Side-chain substitutions in a nanobody against a bacterial DUF2188 domain-containing protein

The site on this bacterial DUF2188 domain-containing protein poses a problem of mixed chemistry. Its helices set aliphatic side chains among carboxylates and lysines, so a binder that covers the nonpolar surface risks stripping water from the charges beside it. All structures and binding effects described here are computed, and none is measured.

Target sequence: MPWNKNDYPDAMKNLNKEVKEKAIEIANSLVEDGYEEGRAIPIAIDEAEKIGNTKNDEIYQLINQNDQWAIKKEGAERASKTFETKEEALKYGDELLAKKQIQLKVYKKDGALERTKKYSEK

Starting nanobody (VHH): EVQLVESGGGLVQAGGSLRLFCAASGFIYGIIFTAWLRQAPGKRREWVALIFIFGRIVYADSVKDRFTISRDNAKNTVSLQMNSLKPEDTAIYFCARRRLGENTLWGQGTQVTVSS

Folding the sequences together gives this model.
Amino acid sequence: MPWNKNDYPDAMKNLNKEVKEKAIEIANSLVEDGYEEGRAIPIAIDEAEKIGNTKNDEIYQLINQNDQWAIKKEGAERASKTFETKEEALKYGDELLAKKQIQLKVYKKDGALERTKKYSEK
Amino acid sequence: EVQLVESGGGLVQAGGSLRLFCAASGFIYGIIFTAWLRQAPGKRREWVALIFIFGRIVYADSVKDRFTISRDNAKNTVSLQMNSLKPEDTAIYFCARRRLGENTLWGQGTQVTVSS
């Protein structure tokens, strides 16, 4: 891996610690896969900044799927857990919020975003 | 243990098309991007196409305009449409999921053979 927290591209010098660590990881992944460094670095910064724009690193969705309510981590292909009622799913989601720094995007049955719940600041 | 499974490979004539699919057996968190890579006999594995979690898509120059990566959230799959195939595209194709703070998940690969 060409970069780490102590030896990273100059273009990343002004990124905050959390975004910088993500950018380094993404850039290393791209270069390991054979992507040219000069193209990898700007992409890694852009993608890390998109991820770092939330206060929480993990985003979960509470959605209606197949006539069930599911809690799914954003980016995951399968639900973490399914429930028969929205109330049961919300209780589980609230337990996640209480234990972890996450966001929970709550959707209506028709697929529209209803609200986003967040763990309060540290 | 979550596994990635590739499908859709096979034998095809030059100029033909194939569509590859990548599915996960279970829940994966922290995905940054999904990539298709390939490895021809006697060569290093090389990236082909990737799709970031927020939708950015990147292609290797050798496949640009011939291959299309896409994501189907309803089926929880990432696919690779391969058009205008050439004998040089013959390889084992792998699906990989890059994650923050975790090792990359790899599939077992699917063979694509393009005859002249």
């Amino acid at each position: 891996m060409p970069w780490n927290k102590n030896d990273y591209p100059d273009a990343m010098k002004n990124l905050n610690k959390e975004v910088k660590e993500k950018a380094i990881e993404i850039a290393n992944s791209l270069v390991e896969d054979g992507y040219e460094e000069g193209r990898a670095i700007p992409i890694a910064i852009d993608e890390a900044e998109k991820i770092g724009n939330t206060k929480n690193d993990e985003i979960y969705q509470l959605i209606n799927q197949n006539d069930q309510w599911a809690i799914k981590k954003e980016g995951a292909e399968r639900a973490s857990k399914t429930f028969e009622t929205k109330e049961e799913a919300l209780k589980y989601g609230d337990e996640l919020l209480a234990k972890k720094q996450i966001q929970l995007k709550v959707y209506k049955k028709d697929g529209a975003l209803e609200r986003t719940k967040k763990y309060s600041e540290k | 243990e979550v596994q990635l499974v590739e499908s859709g490979g096979g034998l095809v004539q030059a100029g033909g098309s194939l569509r590859l699919f990548c599915a996960a057996s279970g829940f994966i968190y922290g995905i940054i991007f999904t990539a298709w890579l390939r490895q021809a006999p006697g060569k290093r594995r090389e990236w082909v196409a990737l799709i970031f979690i927020f939708g950015r898509i990147v292609y290797a120059d050798s496949v640009k305009d011939r291959f299309t990566i896409s994501r189907d959230n309803a089926k929880n799959t990432v696919s690779l449409q391969m058009n205008s195939l050439k004998p040089e595209d013959t390889a084992i194709y792998f699906c990989a999921r890059r994650r923050l703070g975790e090792n990359t998940l790899w599939g077992q690969g699917t063979q694509v053979t393009v005859s002249s």

Numbering is sequential along each chain and follows no antibody scheme. Initially, the binder's CDR1 loop lies against target I26, S29 and L30, CDR2 reaches target I43 through I51, CDR3 spans target K22 through D33, and the framework meets target D33 through Y35. Each mutant is built on the incumbent, the best design so far, and its substitutions carry forward only if it takes the incumbent's place.

Mutant 1. Y29P+R98Y is predicted to be neutral, and the starting design stays. In CDR3, the tyrosine keeps the arginine's contact with target S29 but forfeits its salt bridges to target E32 and D33. The binder shifts and its R45 pairs with D33, which may compensate. CDR1 position 29 has no stable contact before or after.

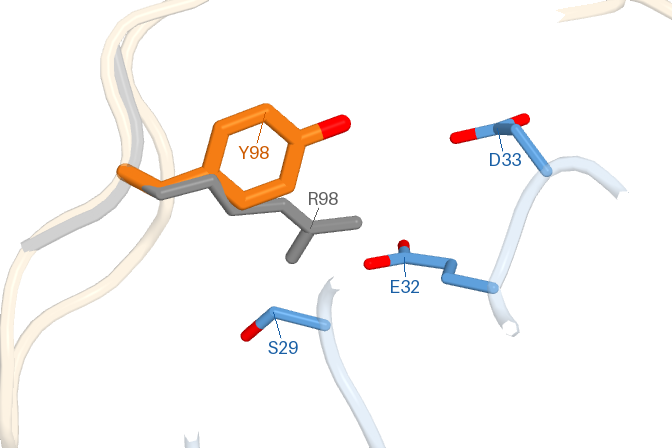
R98Y near target S29, E32 and D33, with the old binder overlaid on the new pose, the old side chain gray, the new one orange and target residues blue. These views use one predicted model apiece and draw its polar contacts as dashes; the text counts only contacts that most of the models share.

Mutant 2. I31L+F33H+F54W is a poorer predicted binder. In CDR1, F33 rests against target S29 and L30, which the more polar histidine only grazes, while position 31 stays unengaged. In CDR2, the bulkier W54 keeps target K50 but loses I51, and the binder moves. Reduced nonpolar contact at either aromatic position could account for the decline.

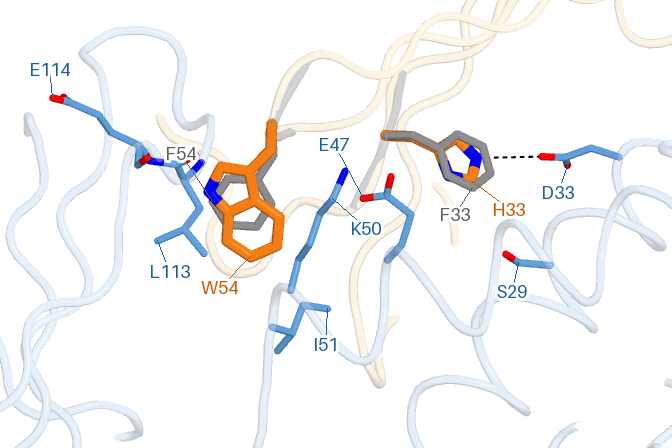
F54W and F33H, overlaid on the new pose, with target S29, D33, K50 and I51.

Mutant 3. G30N+F33Y+R56N is predicted to be beneficial and becomes the incumbent. Y33 preserves the ring's contacts with target S29 and L30, and its hydroxyl adds hydrogen bonds to their backbone and to target D33. In CDR2, N56 trades salt bridges with target D46 and E47 for a hydrogen bond to E47, while N30 in CDR1 merely brushes target T116 through K118. The tyrosine is a plausible source of the gain, though its effect is not isolated.

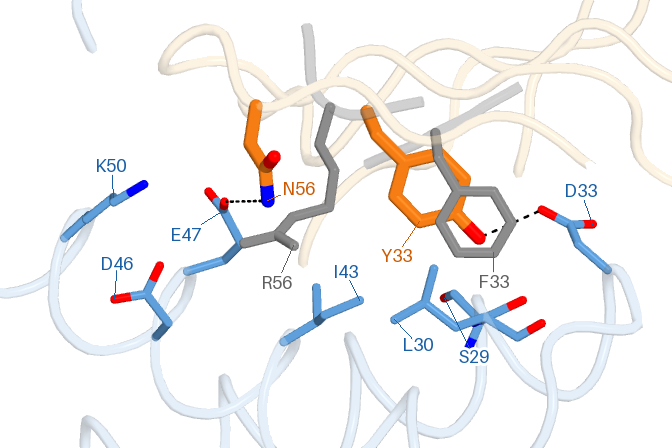
F33Y and R56N with target S29, L30, D33, D46 and E47.

Mutant 4. Y29E+I32N+L100V is a much poorer predicted binder. The incumbent's Y29 lies against target D94, K117 and S120, contacts that glutamate largely abandons. In CDR1, N32 exchanges nonpolar contact with target I26 for a hydrogen bond to target E25. In CDR3, the shorter V100 loses target K22 and scarcely reaches E25. Polar gains apparently fail to repay the lost packing.

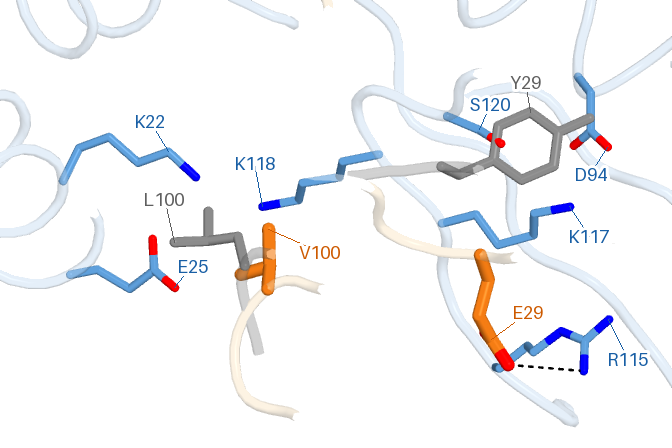
Y29E and L100V with target K22, E25, D94, K117 and S120.

Mutant 5. F27Y+Y33N+G101L is predicted to be strongly deleterious. N33 keeps none of the tyrosine's interactions with target S29, L30 and D33, probably because it lacks the ring's reach. In CDR1, Y27 swaps target D94 for A98, and in CDR3, L101 retains the backbone hydrogen bond to target E25. Position 33 is the leading suspect, although binder R98 also loses its salt bridge to target E32.

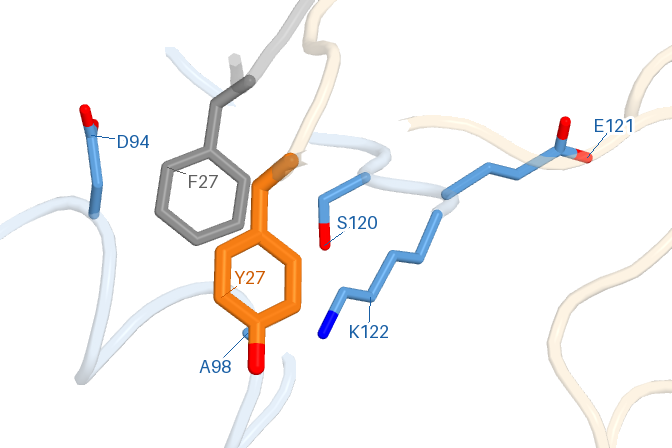
F27Y beside target D94, A98 and K122.

Mutant 6. Y29K+F52E+R97E gives a far poorer predicted binder. The nanobody cannot be placed reliably, so its new contacts are unknown. In the incumbent, F52 of CDR2 sits against target L30, I43 and E47, where a carboxylate would presumably be both desolvated and repelled. Removing the Y29 ring and reversing the charge at CDR3 position 97 may also contribute.

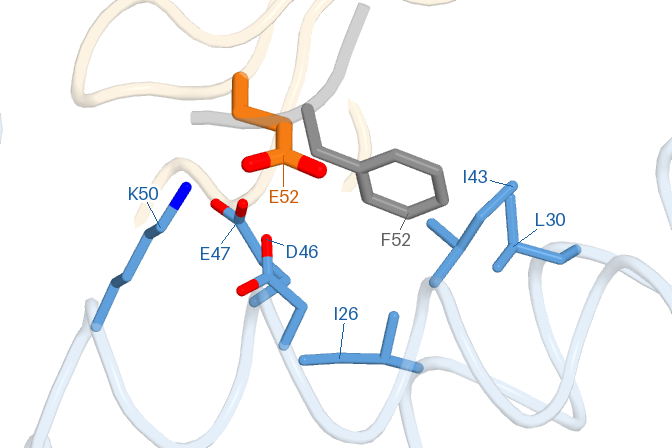
F52E with target L30, I43, D46 and E47.

Mutant 7. V58I+R98H+E102Q is a better predicted binder and takes over as incumbent. In CDR2, the extra carbon of I58 extends its contact from target Y35 to I43 as well. H98 gives up the salt bridges to target E32 and D33, but nestles against S29 and D33 and hydrogen-bonds to the latter. In CDR3, Q102 makes no stable contact, yet removing a negative charge near target E25 may help. The individual contributions are unresolved.

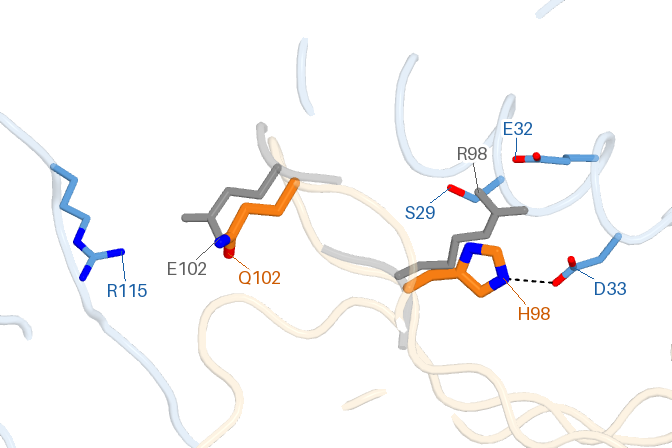
R98H and E102Q with target S29, E32, D33 and R115.

Mutant 8. With I31L+F52Y+R97Y, predicted binding is much poorer. Y52 retains only a glancing contact with target I43, suggesting that the surface under F52 accommodates a hydroxyl badly. Binder positions 31 and 97 both lose target E121, the latter giving up a salt bridge. The binder repositions, and its Y33 no longer bonds to the backbone of target S29 and L30.

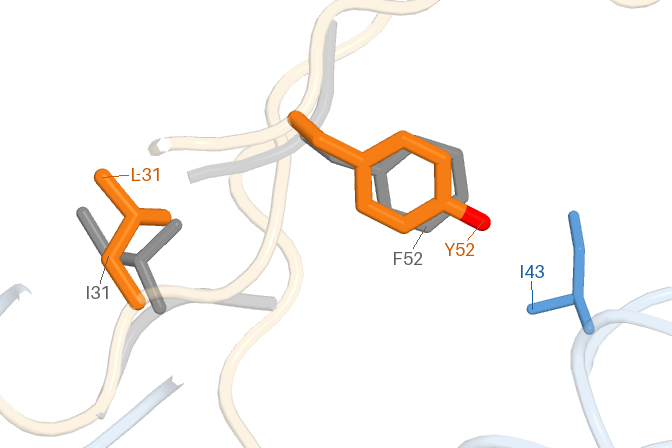
F52Y and I31L, overlaid on the new pose, with target I43.

Mutant 9. Y29D+I32L leaves predicted binding essentially unchanged and is not retained. D29 replaces the tyrosine's hydrogen bond to target D94, and its packing nearby, with a salt bridge to target R115. L32 keeps a hydrocarbon against target I26 and also reaches E25. Both exchanges appear tolerable in combination.

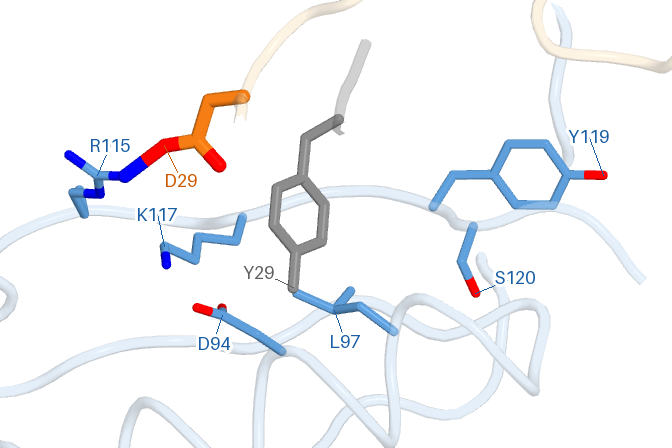
Y29D among target D94, L97, R115, K117 and S120.

Mutant 10. F27L+N30M is predicted to be neutral, so the incumbent stands. The smaller L27 loses most of the ring's contact with target D94 and A98, whereas M30 settles against target Y119, which asparagine only skims. These changes may cancel, or both may matter little.

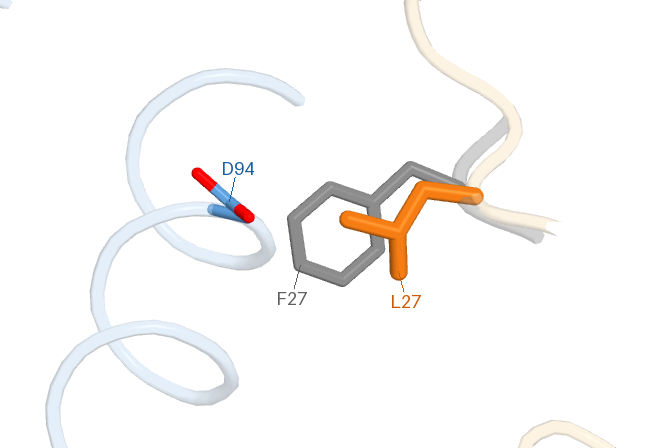
F27L, overlaid on the new pose, beside target D94.

Mutant 11. N30D+L100D is predicted to be deleterious. D30 gains a salt bridge to target R115 and hydrogen bonds to the backbone of target K118 and Y119. D100 pairs with target K22, but surrenders the leucine's packing against K22, E25 and I51 and brings its charge close to E25. That repulsion and the lost nonpolar contact plausibly outweigh the new polar bonds.

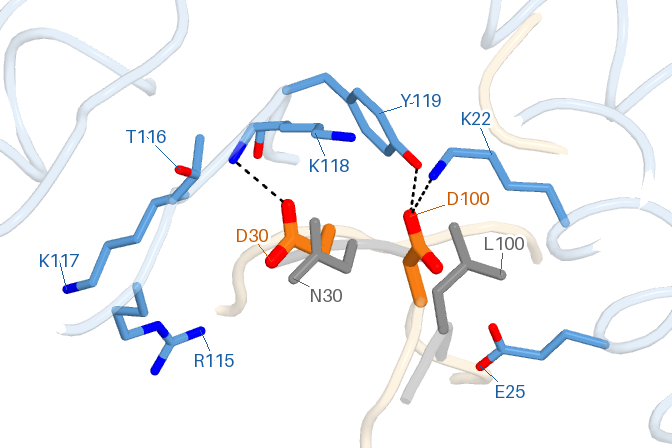
L100D and N30D with target K22, E25, R115, K118 and Y119.

Mutant 12. N30H+I32W is a far poorer predicted binder. H30 remains marginal near target K118, while W32 spreads beyond target I26 to K22 and I51. Both already contact binder L100, which loses target E25 as the pose changes. The indole may be crowding a space better suited to an aliphatic side chain.

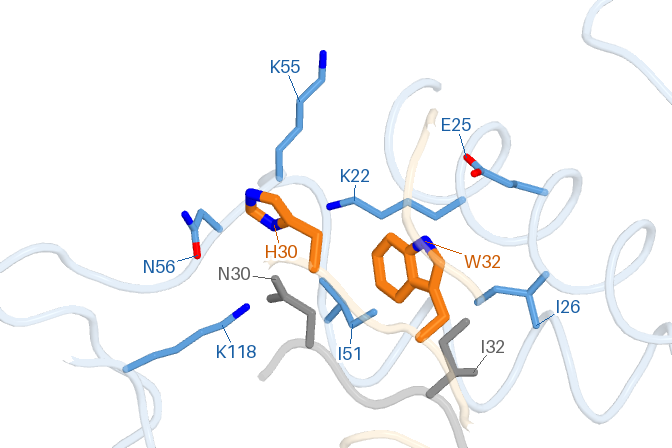
I32W and N30H with target K22, E25, I26, I51 and K118.

Mutant 13. F27E+N56R yields a better predicted binder, the new incumbent. The restored R56 lies along target I43 and forms salt bridges with D46 and E47, despite the nearby positive charge of target K50. E27 relinquishes target D94 and A98 and finds no lasting partner. Charge pairing at position 56 is the likelier explanation, which would mean that mutant 3 improves in spite of R56N, but neither comparison isolates it.

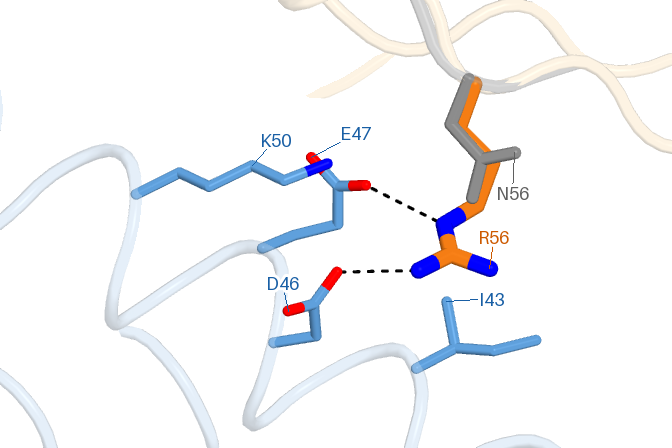
N56R, overlaid on the new pose, with target I43, D46, E47 and K50.

Mutant 14. E27F+I32L+F54A is a comparable predicted binder and is not carried forward. A54 still touches target K50 but loses I51 and T54. As the binder shifts, its I53 takes up target I51 and its L32 adds target E25, perhaps making up for the missing ring. Position 27 is unengaged with either side chain.

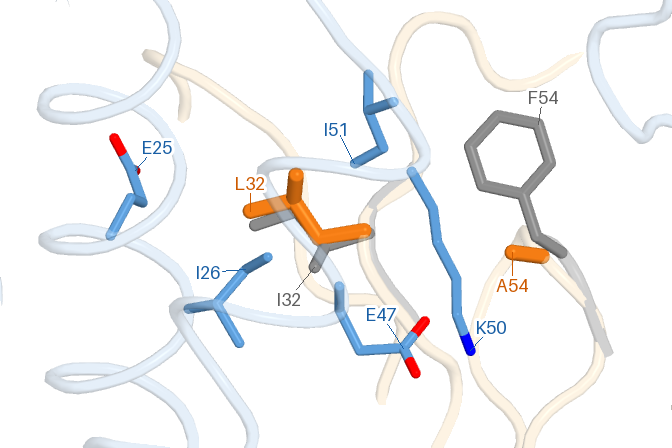
F54A and I32L, overlaid on the new pose, with target E25, I26, K50 and I51.

Mutant 15. For Y29R+I32L+F52L, the predicted effect is strongly deleterious. L52 keeps target E47 but loses L30 and I43, and in the altered pose binder R56 loses its salt bridge to E47. R29 gives up the tyrosine's contact with target K100. Because L32 still meets target I26 and also appears in neutral mutants, suspicion falls on the other substitutions, especially F52L.

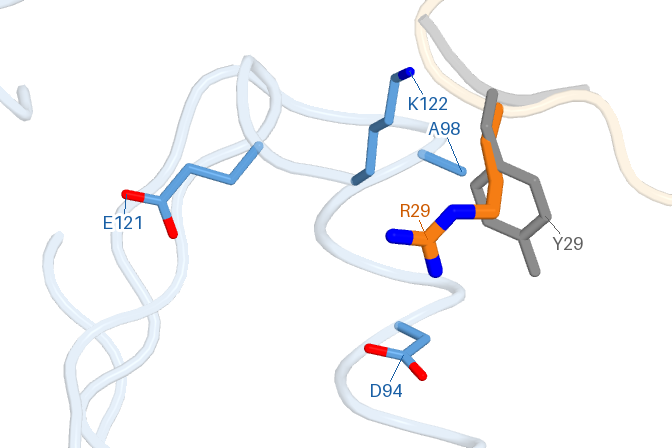
Y29R, overlaid on the new pose, with target D94, A98, E121 and K122.

Mutant 16. N30T+L50Y+L100Y is a poorer predicted binder. In CDR2, Y50 turns marginal contacts into packing against target L30, D33 and Y35, with a hydrogen bond to D33. However, the binder moves and its H98 no longer packs against D33, while Y100 loses target I51 and T30 loses target K100. The larger rings may displace more useful contact than they add.

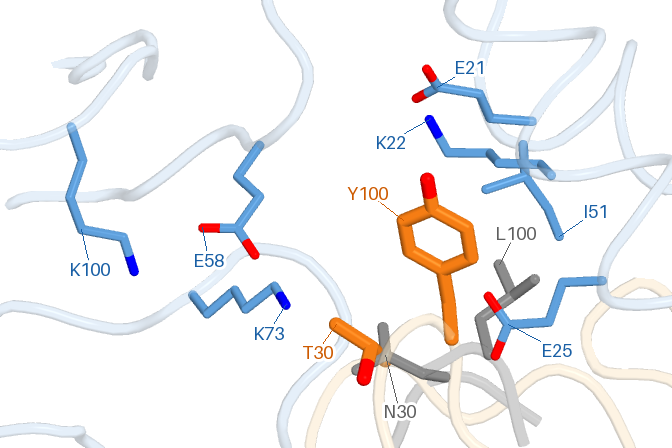
L100Y and N30T with target K22, E25, I51 and K100.

Mutant 17. F52I+R56L+L100E is predicted to be highly deleterious. I52, like leucine before it, misses target L30 and I43, and the uncharged L56 cannot pair with target D46 and E47. E100 forms salt bridges with target K22 and K118 but leaves I51. The binder resettles, separating its H98 from target D33 and its I58 from target Y35, losses that the new ion pairs apparently cannot offset.

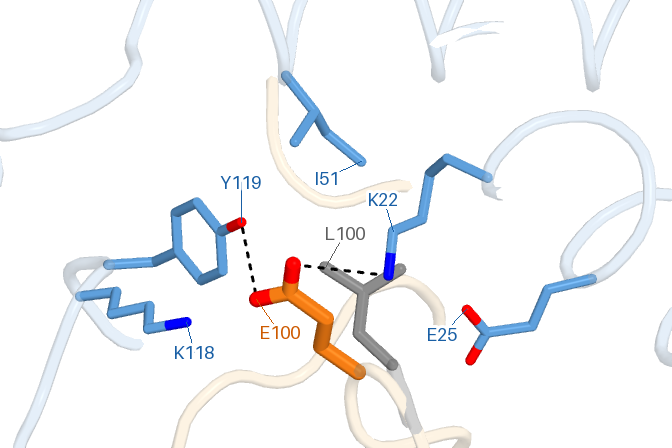
L100E, overlaid on the new pose, with target K22, E25, I51, K118 and Y119.

The best design overall is mutant 13, a far better predicted binder than the start, with a confidently modelled interface. It carries F27E+G30N+F33Y+V58I+R98H+E102Q, with position 56 back at its original arginine.

Final nanobody: EVQLVESGGGLVQAGGSLRLFCAASGEIYNIIYTAWLRQAPGKRREWVALIFIFGRIIYADSVKDRFTISRDNAKNTVSLQMNSLKPEDTAIYFCARHRLGQNTLWGQGTQVTVSS

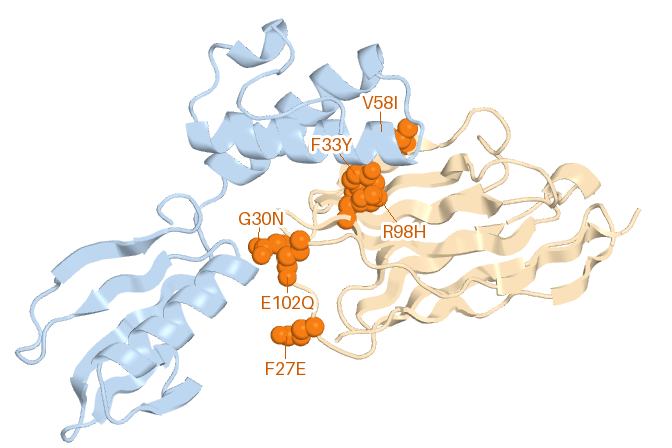
The whole final complex, with the target pale blue, the binder pale orange and side chains that differ from the start as orange spheres.

Against this target, the predictions favor a closely fitted nonpolar center bordered by partners for its carboxylates, though every positional preference is inferred from combined substitutions. Binder F52 covers target L30 and I43, and every mutant replacing it, whether with E, Y, L or I, is a much poorer predicted binder. Medium aliphatic side chains suit the surrounding surface: I or L at binder position 32 against target I26, L100 against target K22, E25 and I51, and I58 against target Y35. At the border, binder Y33 hydrogen-bonds to the target backbone and joins H98 in engaging target D33, while binder R56 pairs with target D46 and E47.

Binder positions 27, 29, 30 and 54 appear more permissive, each changing in at least one neutral mutant. The predictions disfavor shorter polar residues at 33, asparagine or tryptophan at 32, and acidic, smaller or aromatic residues at 100. They also weigh against gaining a salt bridge or hydrogen bond at the expense of the central packing.